Designing a minibinder for a Streptomyces NUDIX hydrolase

Target, the NUDIX hydrolase of Streptomyces sp. NA04227: MPHAALGVGIIVTDEDGRILLGRHRSGVHELPGGKVENESVAAAVVRELAEETGLLAVPEDVEILAMLLDGVGGVTRVTMAARVHHHTGRPFAAEPHLVAHWSWHSPDSLPDPLFVPSGQVLTTWRPDLPIDHPPAYVYPLAHTVTA

Starting binder: MRLRLLDDLDETQREIAEAIFARIRRFAKEQGLEITGVYIYSSRHPGDPDRTAAFIRIRLRVADAASRRILSEILLKVMDEMKAEGELVPIEDD

In silico complex, binder last:
Amino acid sequence: MPHAALGVGIIVTDEDGRILLGRHRSGVHELPGGKVENESVAAAVVRELAEETGLLAVPEDVEILAMLLDGVGGVTRVTMAARVHHHTGRPFAAEPHLVAHWSWHSPDSLPDPLFVPSGQVLTTWRPDLPIDHPPAYVYPLAHTVTA
Amino acid sequence: MRLRLLDDLDETQREIAEAIFARIRRFAKEQGLEITGVYIYSSRHPGDPDRTAAFIRIRLRVADAASRRILSEILLKVMDEMKAEGELVPIEDD
């Protein structure tokens, strides 16, 4: 039986439409997120957001936009692209040894480099975002069933 | 409704995608959600075969907010079910 690692990437915006990104110790910026453990996916989104940033949300505010199925680093992964529609609190670096700083970034001035899966999640939400990640191809099989 | 994939997904990716789609079909039927198609976007660059991804997006007959919420709930259930059955596991990093 094949298996894949399961993770989430979490899009949170402020009132101005800025996107929450953290500066990982490796120097790249990334969305909040992580692996799904012994829990539901919606619970993992809420848990990861709180653990990493201190922001509070409820599972009812989690919307799954799409899924990424990838093989980065030789690992088959499923990443759920999630939007959290409402949150409370102000972000802080709750795990500073991994992500030293969380900040709000304008869609017009996103930091570079981004962690590749974070960029792919963001362009799922807003395809016009100016993010340099491997290009997507639209495979023609879907066009025969979607007018 | 049937999942259609291009042939350049590797075997593991294809098997996981098919497992996902079978569950989406079942739950959509149970919820009365009409799915008209599947968009699959591959991010595999021809010059970099070690970097692959497939974005799976579901097209609905009626794409209103209520239907999108039901689809989101279905996707959450699919992932939770696959995780419970051992098809999705935590990423190993110690």

Nothing here is measured: every structure and every effect on binding comes from a prediction model.

Round 1. What does L5V, in the binder's opening loop, do to the starting design? Result: Predicted binding is essentially unchanged, and the starting design remains the incumbent. L5 has no lasting contact, whereas V5 makes a backbone hydrogen bond to the target's Y139. The binder's L6 meanwhile leaves Y139, so the changes may cancel out.

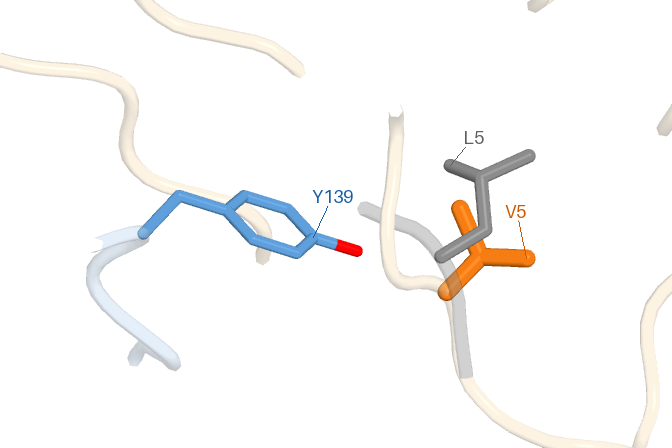
L5V beside the target's Y139, with the old side chain gray, the new one orange and target residues blue. Only one of the repeated predictions is pictured each time, with dashes for its possible hydrogen bonds; the text goes by what most predictions agree on, which may be fewer bonds.

Round 2. How does F55A, in the binder's second strand, fare? Result: It is predicted to boost binding and becomes the incumbent. F55 lies against the target's L68 and Q120, while A55 keeps only L68. The binder's T36 also gains a backbone hydrogen bond with the target's L141. Removing the bulky ring may let the binder settle more closely against the target's strands.

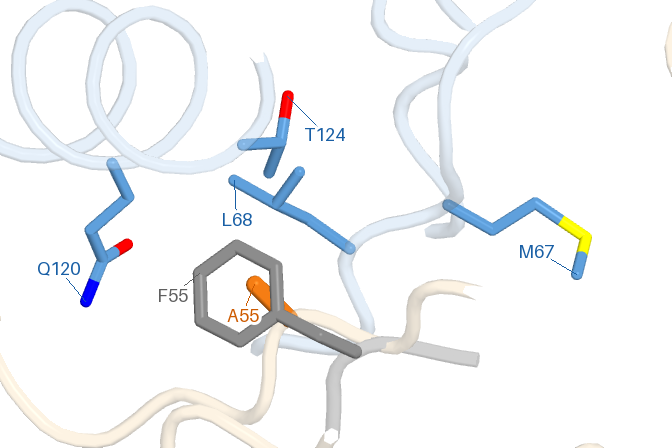
F55A with the target's M67, L68, Q120 and T124.

Round 3. What happens with I20Q in the first helix, D50E in a loop and R59S in the second strand? Result: A large predicted loss, so the incumbent stays. Q20 still meets the target's M67, but brings a polar amide to a hydrophobic partner. Binder positions 50 and 59 give up faint contacts, and the backbone bond to the target's L141 disappears. The polarity of Q20 is a plausible cause, though it is not tested alone.

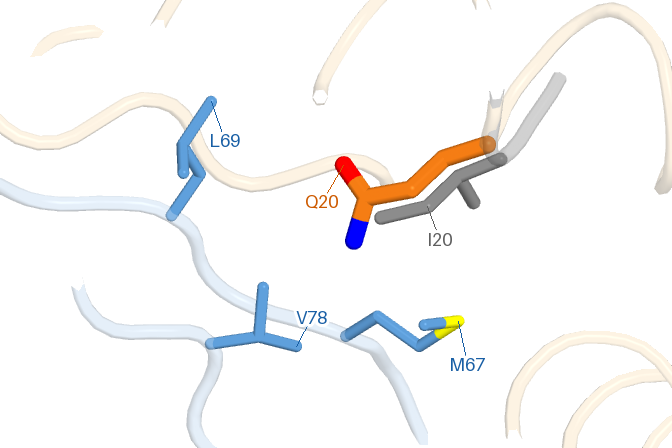
I20Q with the target's M67, L69 and V78.

Round 4. How does the second helix respond to S72N? Result: The variant is expected to be a weaker binder and is dropped. S72 sits against the target's E63 and I64 and hydrogen-bonds to the I64 backbone. N72 keeps none of this, and the binder shifts on the target. Asparagine can also donate a hydrogen bond, but is probably too large for a spot that fits serine.

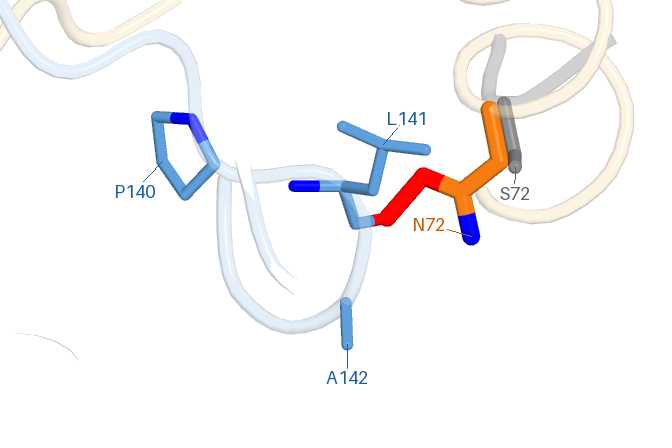
S72N, with the old binder laid onto the new pose, near the target's P140, L141 and A142.

Round 5. What is the effect of R4H in the opening loop? Result: A predicted gain, making this the incumbent, with F55A retained. R4 rests on the target's Y139, whereas H4 has no stable partner. The binder's R57 also loses a hydrogen bond to the backbone of the target's T124. These contacts do not explain the improvement.

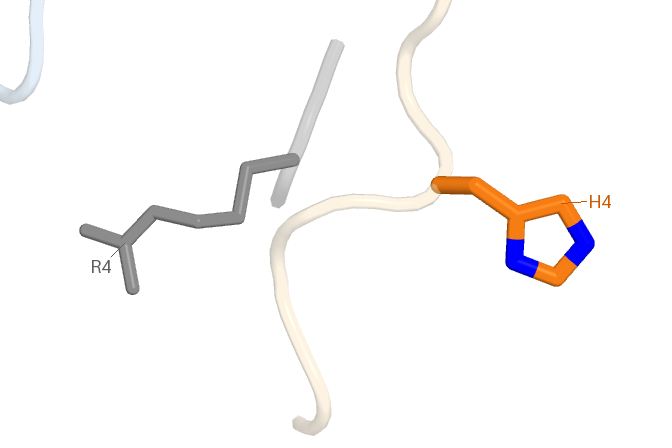
R4H, with no target residue close enough to be drawn.

Round 6. What comes of Q13E in the first helix together with I56L and R57Q in the second strand? Result: The set is predicted to diminish binding sharply and is discarded. E13 reaches the target's D70 and G71, bringing like charges together. L56 keeps the backbone bond to the target's M67 but loses contact with L69. Q57 hydrogen-bonds to the target's T124 but leaves A66. Charge repulsion and looser strand packing could both contribute.

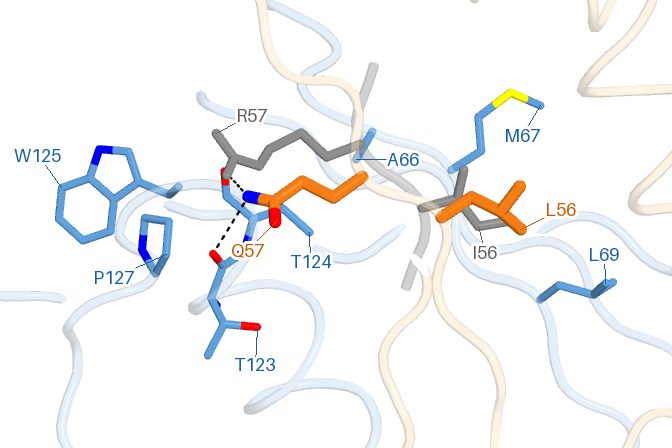
R57Q and I56L with target residues including A66, M67, L69 and T124.

Round 7. How does L6Q in the opening loop compare with the incumbent? Result: It is expected to be a weaker binder, and leucine stays. The binder's L6 only grazes the target's Y139, and Q6 has no lasting contact. The binder moves, and its second strand rearranges its backbone bonds to the target's M67 and L69. Leucine may help position the binder despite making so little contact.

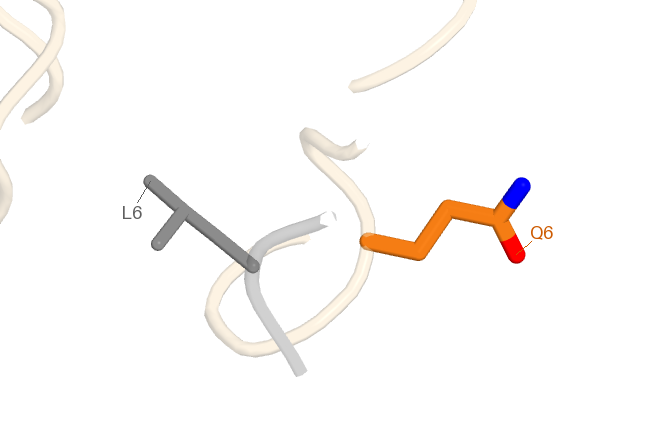
L6Q, with no target residue near enough to appear.

Round 8. What follows from M1Y at the N-terminus, A55Y in the second strand and L75M in the second helix? Result: A predicted loss leaves the incumbent in place. Y1 keeps the contact with the target's L141, and M75 adds the target's L65 to I64. Y55 leaves the target's L68 for D70, V72, V116 and P117, while the binder's A54 and I56 lose their original backbone bonds. A ring at 55 may disturb strand pairing, which fits round 2, but the other replacements could share the blame.

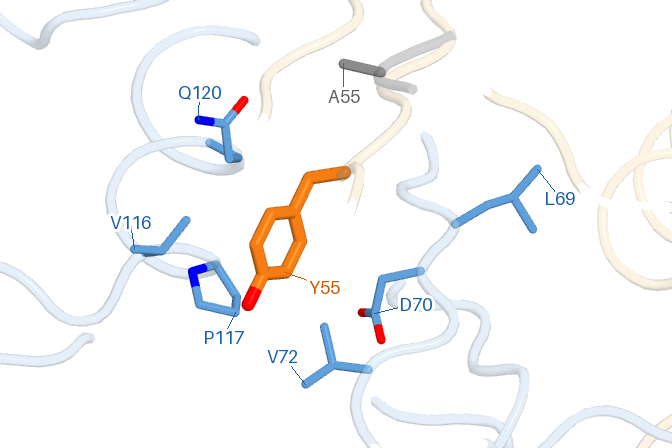
A55Y with target residues including D70, V72, V116 and P117.

Round 9. What does reversing a charge with R25E, in the first helix, do? Result: Predicted binding holds level, and the replacement is not kept. Neither R25 nor E25 has a persistent target contact in this comparison, which may be why either charge is tolerated.

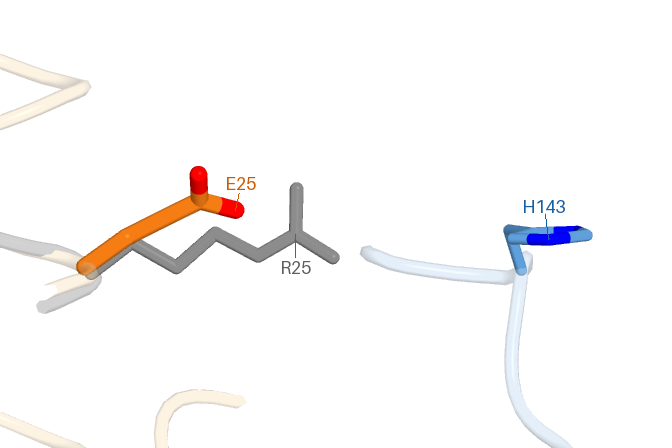
R25E near the target's H143.

Round 10. How does K83R in the second helix perform? Result: No real change is predicted, so lysine stays. K83 touches the target's L6 and hydrogen-bonds to the backbone of its E37 and E39. R83 keeps the L6 contact and the E39 bond. Both side chains offer a long aliphatic stem and a positive tip, which seems sufficient here.

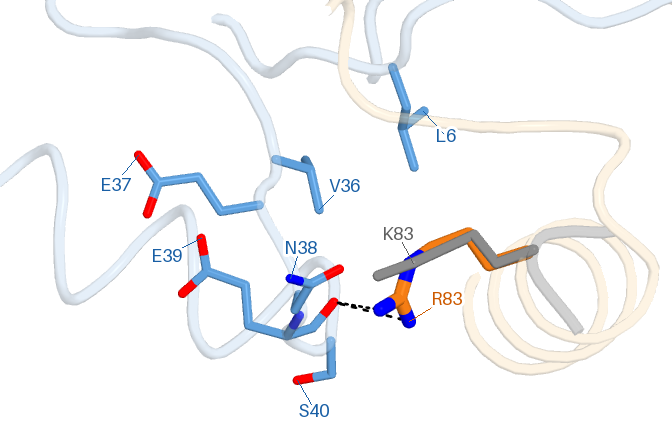
K83R with the target's L6 and its residues V36 to S40.

Round 11. What about E34M in a loop, with Y41L and S43G in the first strand? Result: Together they are predicted to diminish binding and are set aside. M34 finds the target's A147. L41 keeps the target's H133 and A136 but loses T123. G43, lacking a hydroxyl, gives up serine's hydrogen bond to the target's Q120 and only brushes P134. That lost bond and glycine's flexibility in a strand are possible causes, neither isolated.

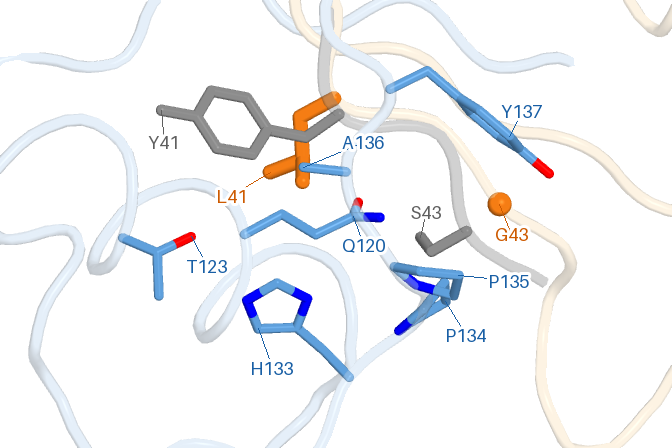
Y41L and S43G with target residues including Q120, T123, H133, P134 and A136.

Round 12. What does R57E do in the second strand? Result: This version is expected to be a weaker binder, and the incumbent stands. R57 lies along the target's A66 and T124, whereas E57 holds neither. The binder's A55 also loses the target's L68. Glutamine lost A66 too in round 6, suggesting that arginine's reach matters, perhaps along with its charge.

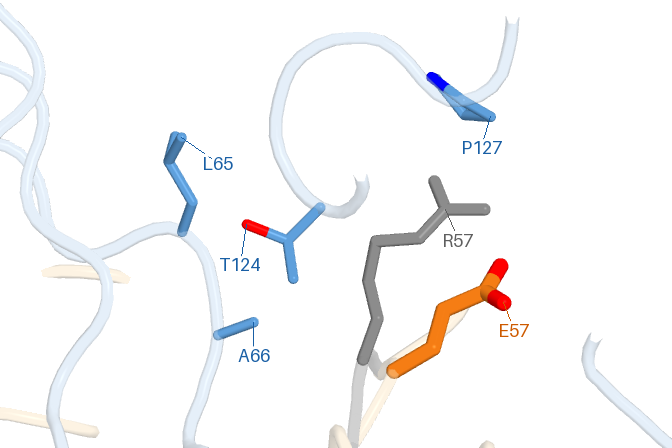
R57E with the target's L65, A66, T124 and P127.

Round 13. How does K83Y in the second helix turn out? Result: The predicted loss is large, and lysine is retained. Y83 hydrogen-bonds to the backbone of the target's E37 and touches N38, but abandons the L6 contact and E39 bond that lysine and arginine share. A rigid, neutral ring seems a poor substitute for a flexible, positive chain beside this acidic loop.

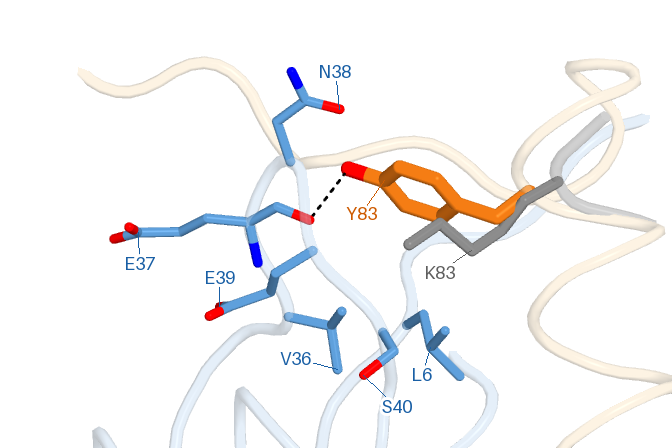
K83Y with target residues including L6, E37, N38 and E39.

Round 14. What is the effect of Q13K in the first helix? Result: It is predicted to diminish binding and is not adopted. Q13 skims the target's L69, D70, G71 and T76, while K13 presses against L69 and D70. Closer contact and a charge opposite to that of D70 look helpful, so the contacts leave this loss unexplained.

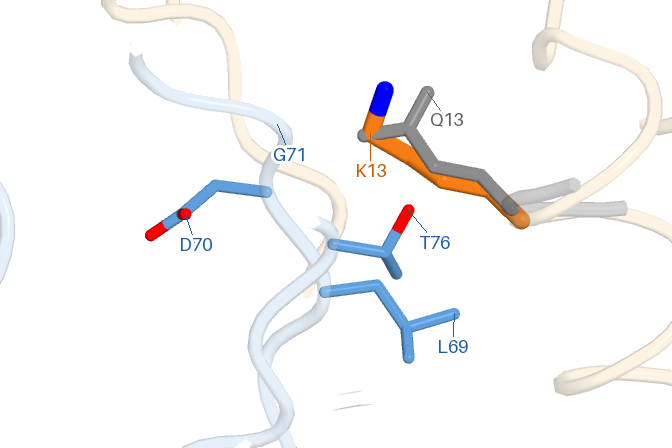
Q13K with the target's L69, D70, G71 and T76.

Round 15. What happens when the loop replacements D48I and E87W join S72L in the second helix? Result: The variant is expected to be a much weaker binder and is dropped. Binder position 48 has no regular contact before or after. W87 trades the target's M1 for P2 and keeps its backbone bond with A4. L72 touches the target's I64 but cannot hydrogen-bond through its side chain, and the binder shifts. This echoes round 4, although S72L may not account for the whole loss.

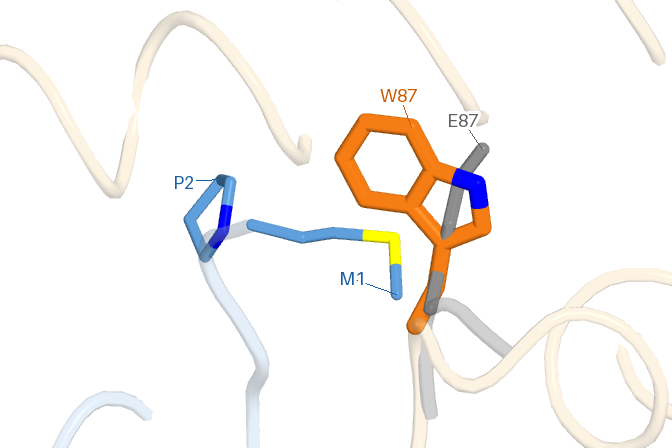
E87W with the target's M1 and P2.

Round 16. How do Y41K in the first strand and the loop replacements H45L and I91E fare together? Result: They give a predicted gain, and all three enter the incumbent. K41 keeps the target's H133 and A136 but loses T123, as leucine did. L45 contacts the target's G71 and V72, where histidine touched V116. E91 keeps the target's A5, adds K35 and V75, and forms a salt bridge with R77. An acid suits these basic neighbours, but no variant separates its contribution from the others.

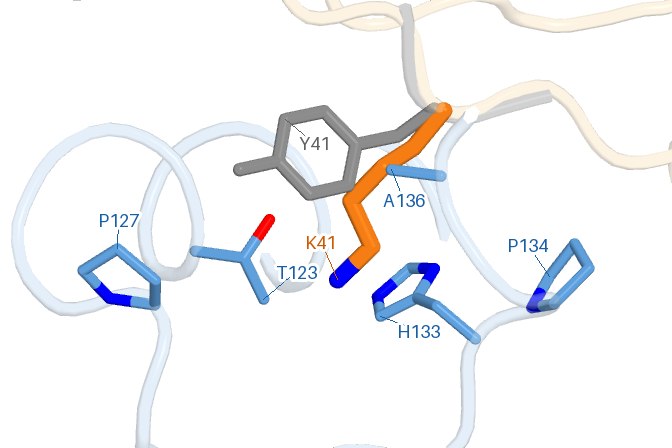
Y41K with target residues including T123, H133 and A136.

Round 17. What do M1H and L5I in the opening loop do alongside E15D in the first helix? Result: Binding is predicted to diminish, so the incumbent is unchanged. H1 loses methionine's contact with the target's H143. I5 meets the target's Y137, where leucine grazed Y139, and D15 still touches the target's P2. The binder's Y39 and L88 also lose contacts, with the target's V138 and L6 respectively. Hydrophobic packing may suffer, but the responsible replacement is unclear.

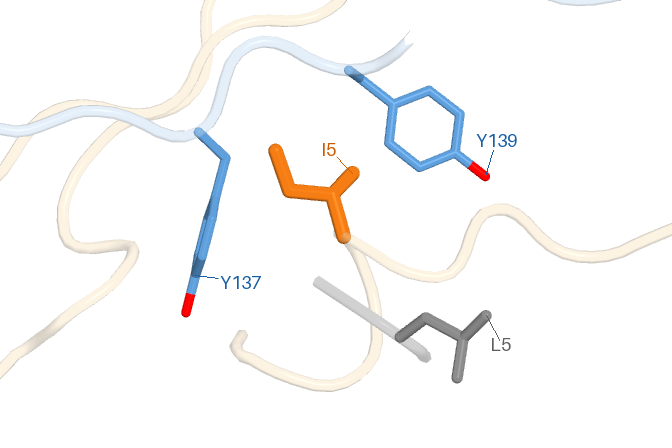
L5I with the target's Y137 and Y139.

Round 18. What results from I20V in the first helix with A54M and R59H in the second strand? Result: A large predicted loss, and none is kept. The shorter V20 holds the target's M67 but loses V78. M54 adds side-chain contact to its backbone bond with the target's L69, and H59 loses the target's V138. The binder shifts, and its V38 and I40 lose their backbone bonds with the target's Y139 and Y137. That broken pairing may explain the loss, whichever replacement triggers it.

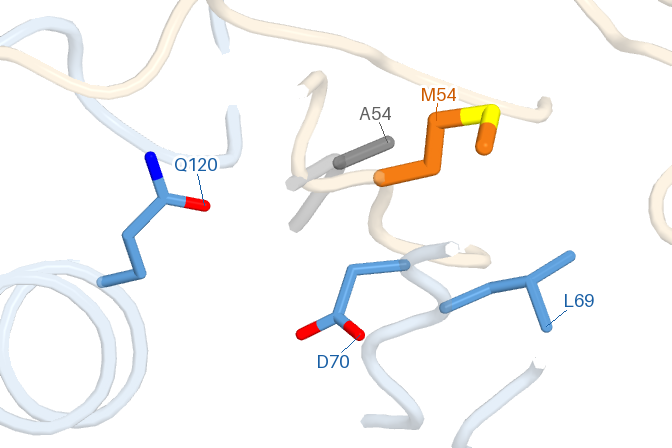
A54M with the target's L69, D70 and Q120.

The best design overall is the incumbent from round 16, carrying R4H, Y41K, H45L, F55A and I91E. It is expected to be a much stronger binder than the starting design, and its interface is predicted with confidence.

Final binder: MRLHLLDDLDETQREIAEAIFARIRRFAKEQGLEITGVYIKSSRLPGDPDRTAAAIRIRLRVADAASRRILSEILLKVMDEMKAEGELVPEEDD

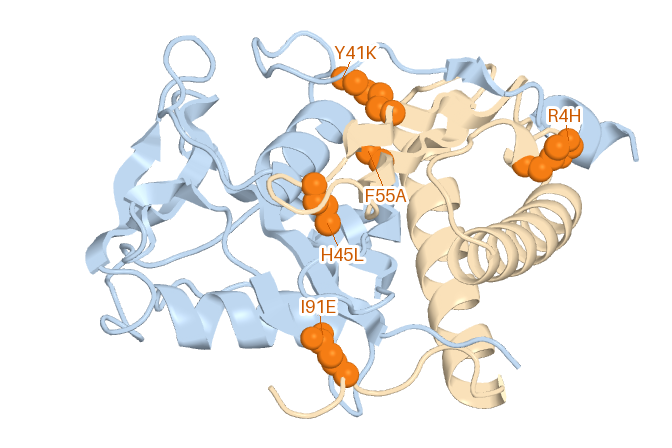
The final complex, with the target pale blue, the binder pale orange and side chains that differ from the start as orange spheres.

What does this target want from a binder? The predictions favor backbone pairing at its strand edges: binder V38 and I40 with target Y139 and Y137, binder A54 and I56 with target L69 and M67, and binder E87 and V89 with target A4. Hydrophobic side chains complete the modelled interface, with binder I20 against target M67 and V78, and binder L75, L76 and M79 over target V41, I64 and M80.

Single replacements favor a small residue at binder position 55, serine at 72, arginine at 57, lysine or arginine at 83, leucine at 6, glutamine at 13 and, for unclear reasons, histidine at 4. K41, L45 and E91 are favored as a group, with E91 facing the target's K35 and R77.

The predictions argue against an aromatic ring at binder position 55 or 83, a larger residue at 72, an acid at 57 and lysine at 13. Changes at 20 and 59 also call for caution, although they appear only in combinations. Extra contacts alone do not ensure a predicted gain, especially when the strand pairing is disturbed.